Sequential Side-Chain Replacements in a Nanobody Against an STAS Domain-Containing Protein

The target was an STAS domain-containing protein from Nocardioides, possibly one domain of a longer chain: MQERPLSSAYDPDTRTLAFSGTVDETSLDVFRADIAAAGTPVVIDLSDVDYFPSVAIAALIGATRSDDGSASSELLAAEGTVAQRVLRICGLPHRTS

The starting design was a nanobody, numbered here sequentially from its first residue: QVQLVESGGGLVQPGGSLRLSCVASGFTLSDDIINWFRQAPGKEREFVAGVILLENAPYYADSVKGRFTVSRDDAKNTVYLQMNSLKPEDTGVYYCKRFDEDTDTELWGQGTQVTVSS

Structure prediction before any mutation:
């Protein structure tokens, strides 16, 4: 029992979608679907994620990319966490806490 | 042994162009993330651009967006950084880097110097 399943919670008052647990190849479709359902712009909070592989970065790029120059979603990851480390290593802009 | 080797740096005038190459040996580029970083004298390394190879999904720092383009040539096991409209602020040593998820390690190249000066 080393990994929590992926789950998310959306707070409409702050437009924050917070993920917890594991993003991997088996949960990646759910990860993308939850992001899409929250709409844009949204703050994607990855602070409670236990595992964040490089393929998950592609889903974040899609969510944070603006085709028409409009506001894009923002990434949040608490400093020193698993996802924050991956975002930092890959150079993806994000806010820390 | 695995390594990344950068090339293509040099001296160029403002407004000019350079294309950097990052050649991988000892492994095949497939589902890796390849990044370009740069370091100016007396400053920290800063992110320039990256690409998620499996998705062919490039991404860029705001300071280079629209001027730099990442591409790849699978037959040559190479990632490129096309740098257009170069500015003096782009001066620095450019590194390519691979993040290896299997070993949770970074592999850095040795760097190539880019100097934008009149």
């Amino acid at each position: 029992m080393q990994e929590r399943p992926l789950s998310s919670a959306y707070d409409p008052d702050t437009r924050t979608l917070a993920f917890s647990g594991t993003v991997d190849e088996t949960s990646l479709d759910v990860f993308r679907a939850d992001i899409a359902a929250a709409g844009t712009p949204v703050v994607i909070d990855l602070s409670d994620v236990d595992y964040f592989p490089s393929v998950a970065i592609a889903a974040l790029i899609g969510a944070t990319r603006s085709d028409d120059g409009s506001a894009s979603s923002e990434l949040l990851a608490a400093e020193g966490t698993v996802a924050q480390r991956v975002l930092r290593i890959c150079g993806l802009p994000h806010r820390t806490s | 042994q695995v390594q990344l080797v950068e090339s293509g740096g040099g001296l160029v005038q403002p407004g000019g162009s350079l294309r950097l190459s990052c050649v991988a040996s000892g492994f095949t580029l497939s589902d890796d993330i390849i990044n370009w970083f740069r370091q100016a004298p007396g400053k920290e390394r800063e992110f320039v651009a990256g690409v998620i190879l499996l998705e062919n999904a490039p991404y860029y720092a705001d300071s280079v967006k629209g001027r730099f383009t990442v591409s790849r040539d699978d037959a040559k096991n190479t990632v490129y950084l096309q740098m257009n409209s170069l500015k003096p602020e782009d001066t620095g040593v450019y590194y390519c880097k691979r993040f290896d998820e299997d070993t949770d390690t970074e592999l850095w190249g040795q760097g190539t110097q880019v100097t934008v000066s009149s």

The structures and binding outcomes reported below were all computed, and no laboratory measurement of affinity supports them.

The first round combined I to L at position 33, in CDR1, with Y to R at position 59, in CDR2. The pair was expected to weaken binding greatly, so the starting design remained the current lead. In that design, I33 lay against target S54 and C90, while Y59 covered I61, C90 and L92 and its side chain hydrogen-bonded to the backbone of C90. No reliable pose emerged for the double variant. A charged arginine in place of an aromatic ring on a largely nonpolar patch may have contributed, but the two replacements were not separated.

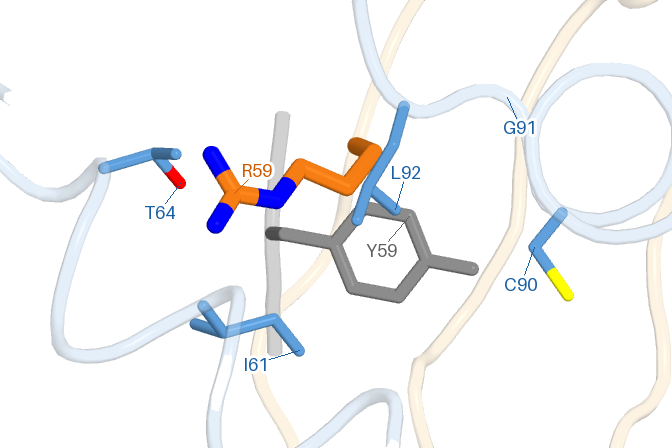
Close-up of Y59R near target residues I61, C90 and L92, with the old side chain in gray, the new one in orange and the target in blue. Only one of the repeated predictions is pictured each time, with dashes for its possible hydrogen bonds; a bond that most other predictions lack is treated as absent in the text.

The next round made a single replacement, P to N at position 58 in CDR2. It probably makes no difference to binding, by the model's estimate, and the current lead was kept. P58 sat at the edge of the interface, only grazing target I61 and R65, and N58 grazed I61 alone. With so little contact before or after, a neutral result is unsurprising.

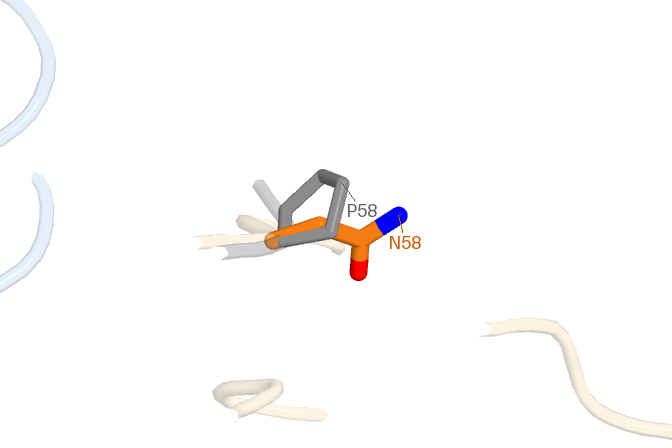
Close-up of P58N, where no target residue is close enough to be drawn.

E to N at position 101, in CDR3, was then tried alone. With N101 in place, the binder was predicted to match the current lead, which was retained. E101 had rested on target P53 and S54 and hydrogen-bonded to both the backbone and the side chain of S54. N101 gave these up for a hydrogen bond to the backbone of F52. Nearby, F99 gained contact with target C90, and the binder's D102 formed a hydrogen bond with target Y51. One polar side chain had replaced another, and the new contacts may have offset those lost.

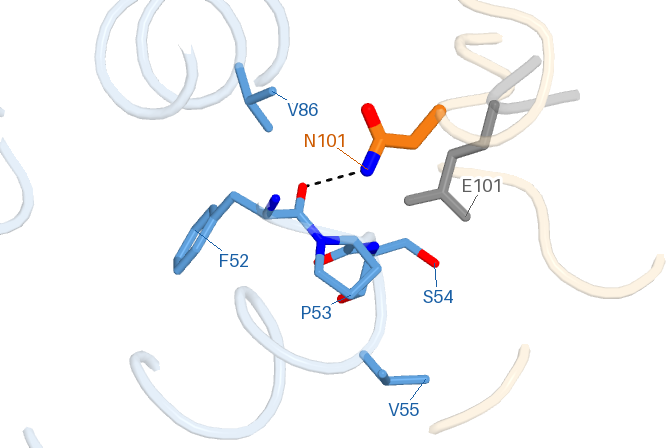
Close-up of E101N near target residues F52, P53 and S54.

The following round joined L to A at position 53 in CDR2 with D to N at position 100 and E to I at position 101, both in CDR3. The predicted verdict on binding was worse, and the current lead stood. Neither L53 nor D100 had held a steady contact with the target, whereas E101 had its hydrogen bonds and packing at P53 and S54. Isoleucine's side chain cannot form hydrogen bonds, which may have counted against it, but no dependable pose was obtained and the three effects cannot be divided.

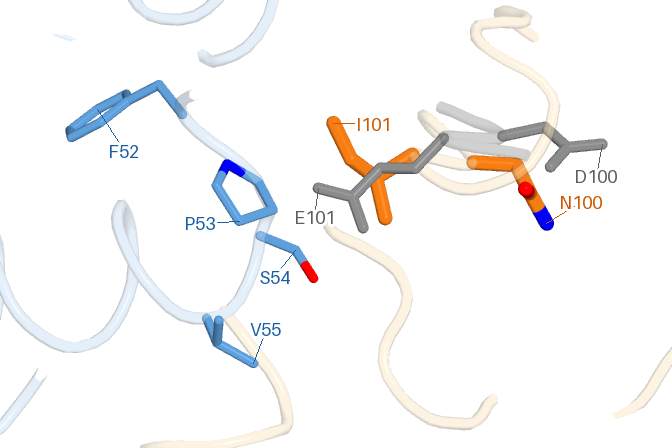
Close-up of E101I and D100N near target residues F52, P53 and S54.

Another triple replacement followed: Y to V at position 59 in CDR2, and K to M at position 97 and F to E at position 99, both in CDR3. Modelled affinity for the target was weakened severely, leaving the current lead unchanged. Beyond the contacts of Y59 already described, K97 had hydrogen-bonded to the backbone of I89, and F99 had packed against the side chain of I89. The variant yielded no trustworthy pose. It removed two aromatic rings and placed a negative charge beside a nonpolar residue, a plausible but unseparated set of causes.

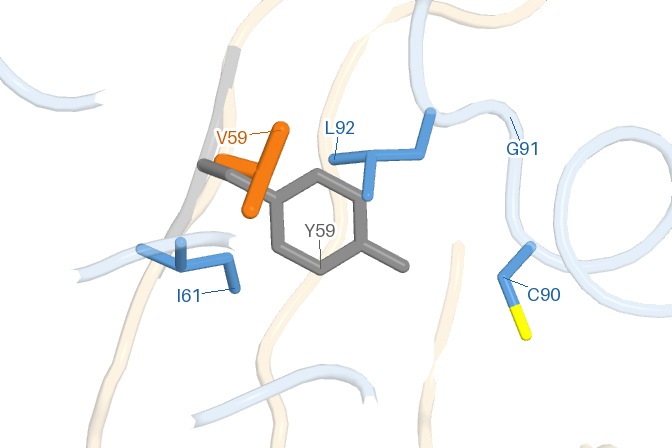
Close-up of Y59V, laid onto the earlier design's pose, near target residues I61, C90 and L92.

N to R at position 35, in CDR1, was tested by itself. In a word, the computed result was worse, and by a large margin; the current lead was not replaced. N35 had packed against target C90 and hydrogen-bonded to its backbone. No pose could be assigned with confidence to R35. Arginine is much larger than asparagine and carries a positive charge, and either property may have been poorly tolerated at this spot.

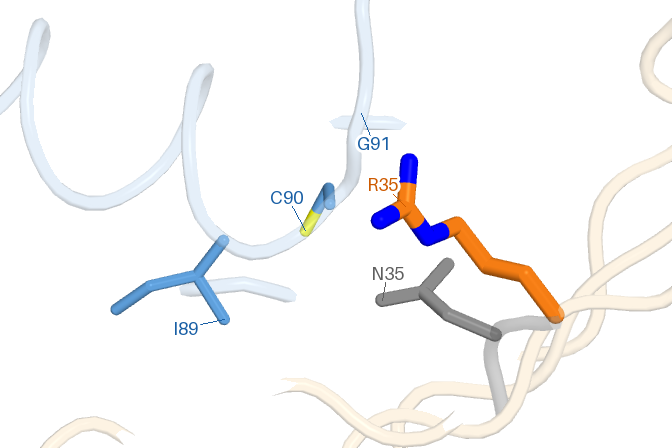
Close-up of N35R near target residues I89, C90 and G91.

Two CDR3 residues changed together in the next round, F to W at position 99 and E to Q at position 101. The double variant was predicted to outperform the current lead by a wide margin, and it became the new lead. F99 had touched only I89, whereas W99 spread over V86, I89 and C90. Q101 kept packing on P53 and hydrogen-bonded to the backbones of F52 and S54, while A57 in CDR2 gained contact with target A58. The larger aromatic surface probably helped, though this round alone could not credit either replacement.

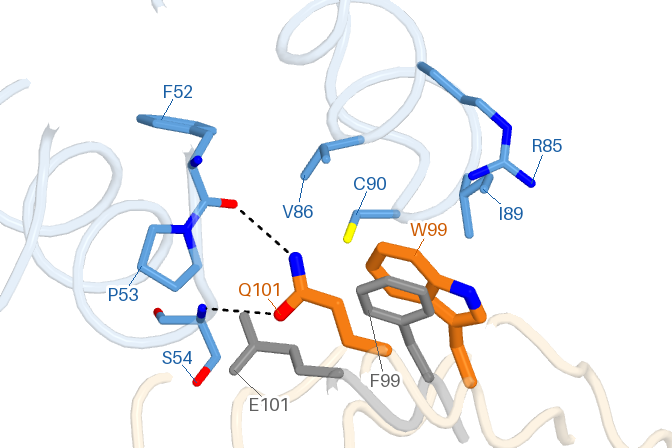
Close-up of F99W and E101Q near target residues F52, P53, S54, V86, I89 and C90.

From this lead, W to Y at position 99 was paired with Q to P at position 101. The pair was expected to weaken binding, and the current lead was kept. Y99 still met I89 and C90 but no longer reached V86. P101 packed on S54 without the hydrogen bonds Q101 had made to the backbones of F52 and S54. E106 gained packing on I89, while A57 lost its contact with A58. Less aromatic surface and fewer polar contacts both fit the result, and their shares remain unknown.

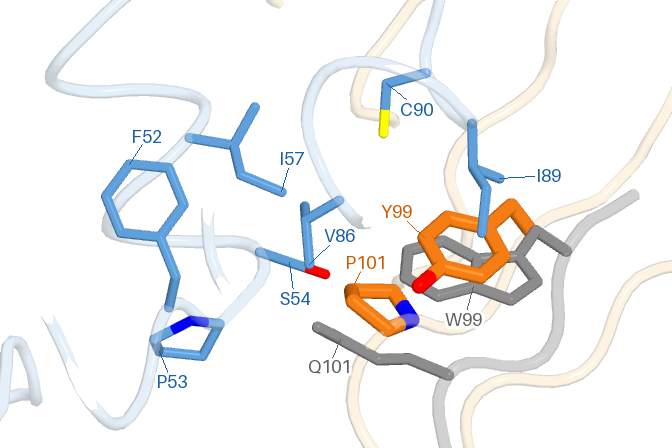
Close-up of W99Y and Q101P near target residues F52, S54, V86, I89 and C90.

The next set comprised L to A at position 53 and A to F at position 57, both in CDR2, with Q to I at position 101 in CDR3. Together they probably impair binding badly, according to the prediction, and the current lead survived. L53 had no steady target contact, A57 packed on A58, and Q101 held its hydrogen bonds to the backbones of F52 and S54. The model gave no firm pose for the variant. The lost hydrogen-bonding ability of Q101 and the bulk of F57 are both possible contributors.

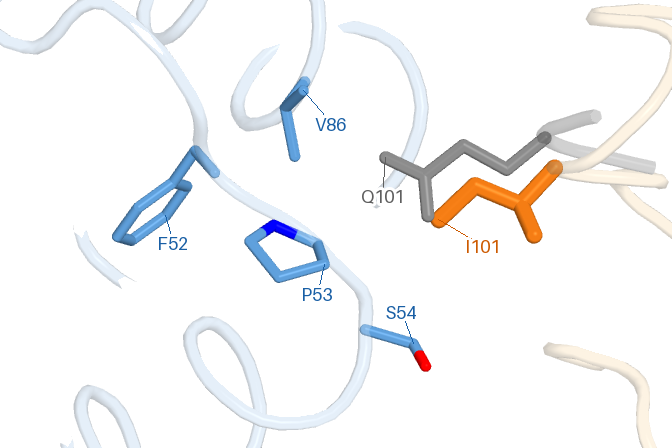
Close-up of Q101I near target residues F52, P53 and S54.

Position 35 was revisited with a single replacement, N to I. The predicted affinity for the target improved, and the I35 variant became the current lead. N35 had at this stage hydrogen-bonded to the backbone of C90; I35 packed on C90 instead. The exchange of a polar contact for a nonpolar one appears to suit this position.

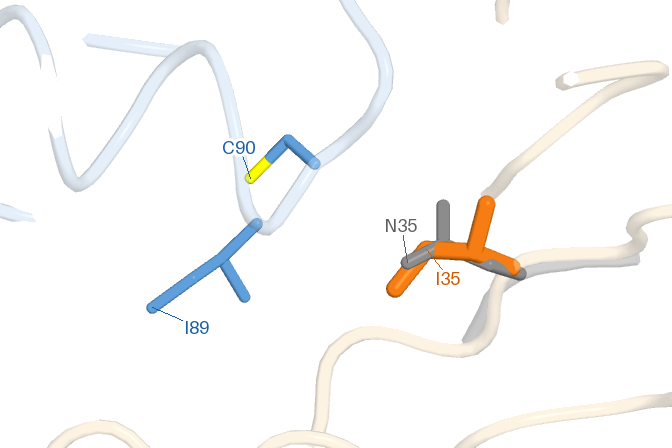
Close-up of N35I near target residues I89 and C90.

I to K at position 35 was then combined with W to M at position 99 and Q to W at position 101. In model terms the binder fell far below the current lead, which was retained. The three original residues had packed on C90, covered V86, I89 and C90, and hydrogen-bonded to the backbones of F52 and S54, respectively. No credible pose was found for the replacements. A positive charge at position 35 was again associated with a poor outcome, but here it arrived with two other changes.

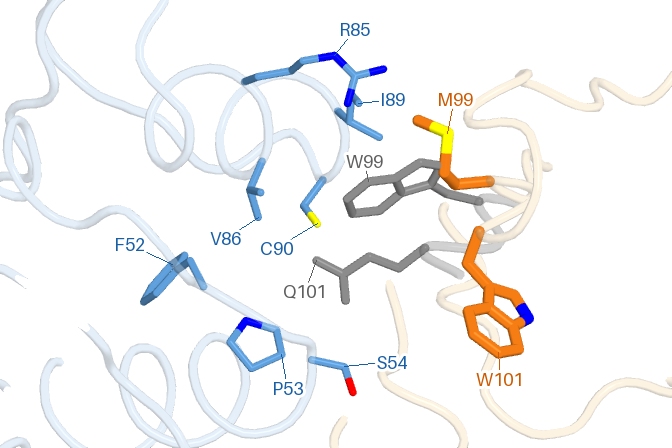
Close-up of Q101W and W99M, laid onto the earlier design's pose, near target residues F52, P53, S54, V86, I89 and C90.

The next round joined I to L at position 52 and A to V at position 57, both in CDR2, with D to N at position 100 in CDR3. The predicted binding verdict was improved, and this variant became the current lead. L52 kept packing on I57 and A58 but released S54. V57 settled against A58 and I61, where A57 had only grazed A58. E55 gained a hydrogen bond to the backbone of V55, and residue 100 made no steady contact before or after. The added nonpolar contact of V57 may have helped, but the replacements were never tested apart.

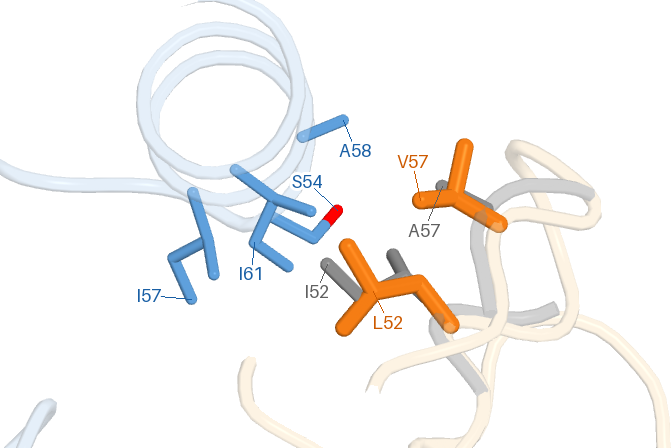
Close-up of I52L and A57V near target residues S54, I57, A58 and I61.

Three CDR2 replacements came next: L to F at position 52, P to T at position 58 and Y to F at position 59. Their combined effect was expected to be a large loss of binding, so the current lead remained. F52 touched more of the target than L52 had, reaching S54, I57, I61 and C90. T58, like P58, merely grazed I61. F59 still packed on I61, C90 and L92 but lacked the hydroxyl group and the hydrogen bond to the backbone of C90, and I33 lost its contact with C90. The missing hydrogen bond is one candidate cause among several.

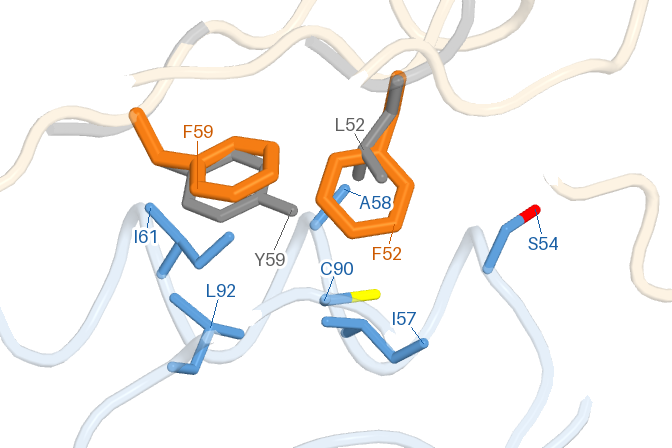
Close-up of L52F and Y59F near target residues S54, I57, I61, C90 and L92.

A single replacement, W to L at position 99, followed. If one word had to cover the computed outcome, it would be worse, and markedly so; the current lead held. W99 had packed on V86, I89 and C90, while L99 kept only I89. I33 also lost C90, and E55 lost its packing and hydrogen bond with S54. Because nothing else was replaced, the result points to the broad aromatic side chain as important here.

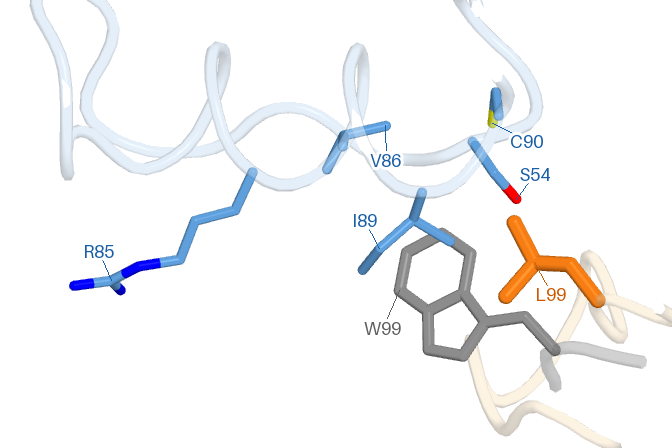
Close-up of W99L near target residues V86, I89 and C90.

L to I at position 52 was paired with Q to P at position 101. This combination probably impairs binding, the model indicated, and the current lead was kept. I52 held I57 and A58 and added I61, so its own contacts offer no reason for a decline. P101 only grazed S54 and lost both backbone hydrogen bonds made by Q101, which is the likelier source of the loss, though not an isolated one.

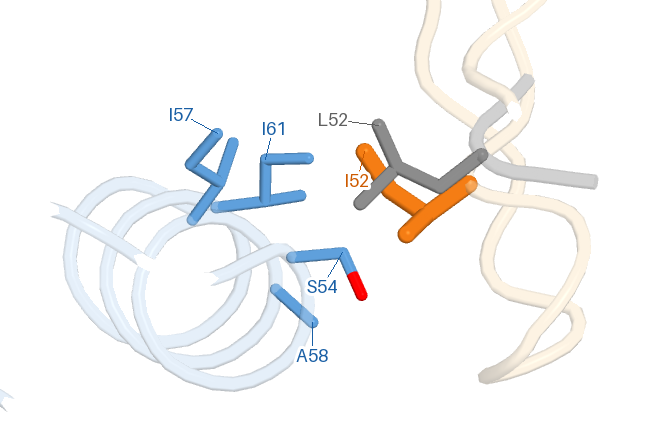
Close-up of L52I near target residues I57, A58 and I61.

Y to L at position 59 was examined alone. The replacement was predicted to weaken affinity for the target strongly, and the current lead was unchanged. Y59 had packed on I61, C90 and L92 and hydrogen-bonded to the backbone of C90; L59 kept only I61, and V57 lost its own contact with I61. Leucine is nonpolar but has neither the ring nor the hydroxyl group of tyrosine, and greasiness alone was apparently not enough.

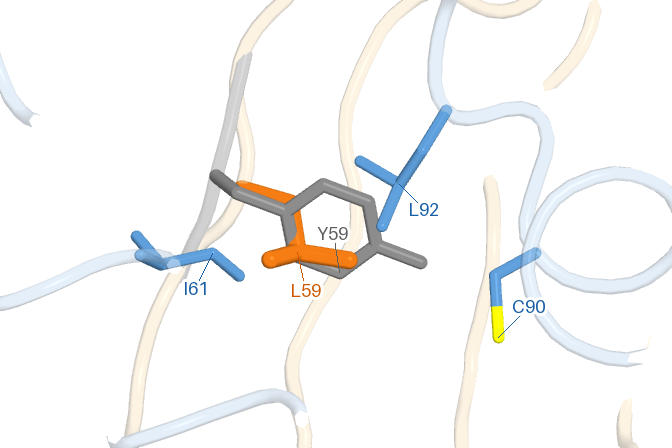
Close-up of Y59L near target residues I61, C90 and L92.

I to W at position 35 was also made alone. With W35 in place, the binder was predicted to underperform the current lead by far, and I35 was retained. W35 itself gained contacts, packing on I89 and C90 and hydrogen-bonding to the backbone of C90. However, I33 and W99 both lost their packing on C90. The large side chain may have crowded out its neighbors.

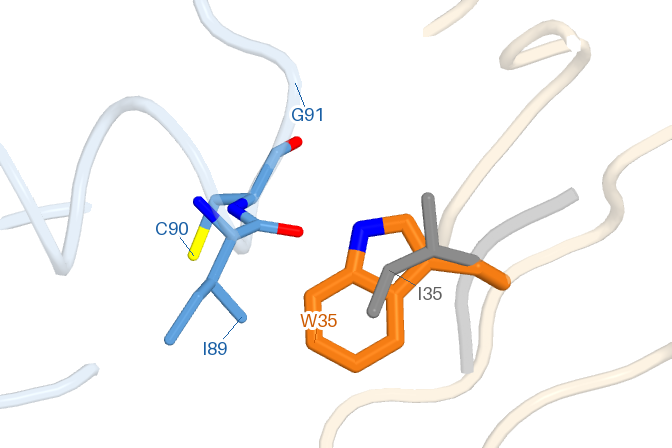
Close-up of I35W near target residues I89 and C90.

The overall best design was therefore the lead carrying I35, L52, V57, W99, N100 and Q101, predicted to bind far better than the starting design: QVQLVESGGGLVQPGGSLRLSCVASGFTLSDDIIIWFRQAPGKEREFVAGVLLLENVPYYADSVKGRFTVSRDDAKNTVYLQMNSLKPEDTGVYYCKRWNQDTDTELWGQGTQVTVSS

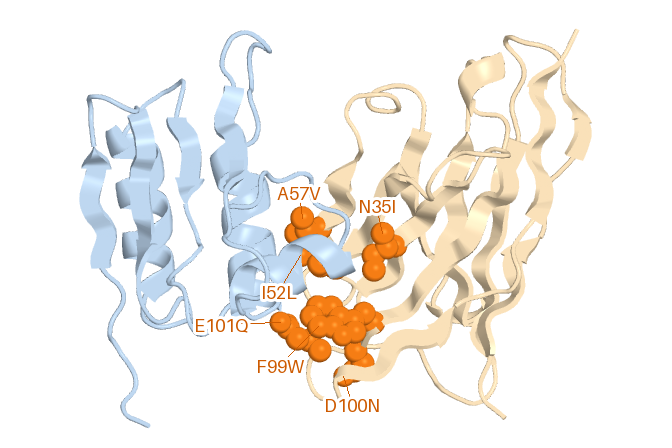
The whole final complex, with the target in pale blue, the binder in pale orange and the side chains that differ from the start shown as orange spheres.

The predictions favor a binder that covers the largely nonpolar surface around I57, A58, I61, V86, I89 and C90 while hydrogen-bonding to the backbone at its edges. Two aromatic positions carry much of this interface. Y59 should stay tyrosine: leucine alone was strongly unfavorable, and arginine, valine and phenylalanine appeared only in losing combinations. Position 99 favors tryptophan, since leucine alone cost a great deal and tyrosine, though only in combination, also lost ground.

Position 35 calls for a nonpolar side chain of moderate size. Isoleucine improved on asparagine, whereas arginine and tryptophan each failed alone, so charge and great bulk are best avoided. Position 101 seems to want a polar side chain that can hydrogen-bond near F52 and S54. Glutamine served in the best design, and glutamate and asparagine scored alike in the starting one, while isoleucine, proline and tryptophan occurred only in losing combinations.

In CDR2, leucine at position 52 and valine at position 57 suit the patch formed by I57, A58 and I61, although their separate contributions are unknown; phenylalanine at either position appeared only in losing sets. Position 58 tolerated asparagine and seems to matter little. The final model also shows K97 hydrogen-bonding to the backbone of I89, E55 hydrogen-bonding at S54 and V55, and D104 forming a salt bridge with R85. K97 was replaced only within a losing set and the other two were never replaced, so keeping all three is a cautious choice, not a tested rule.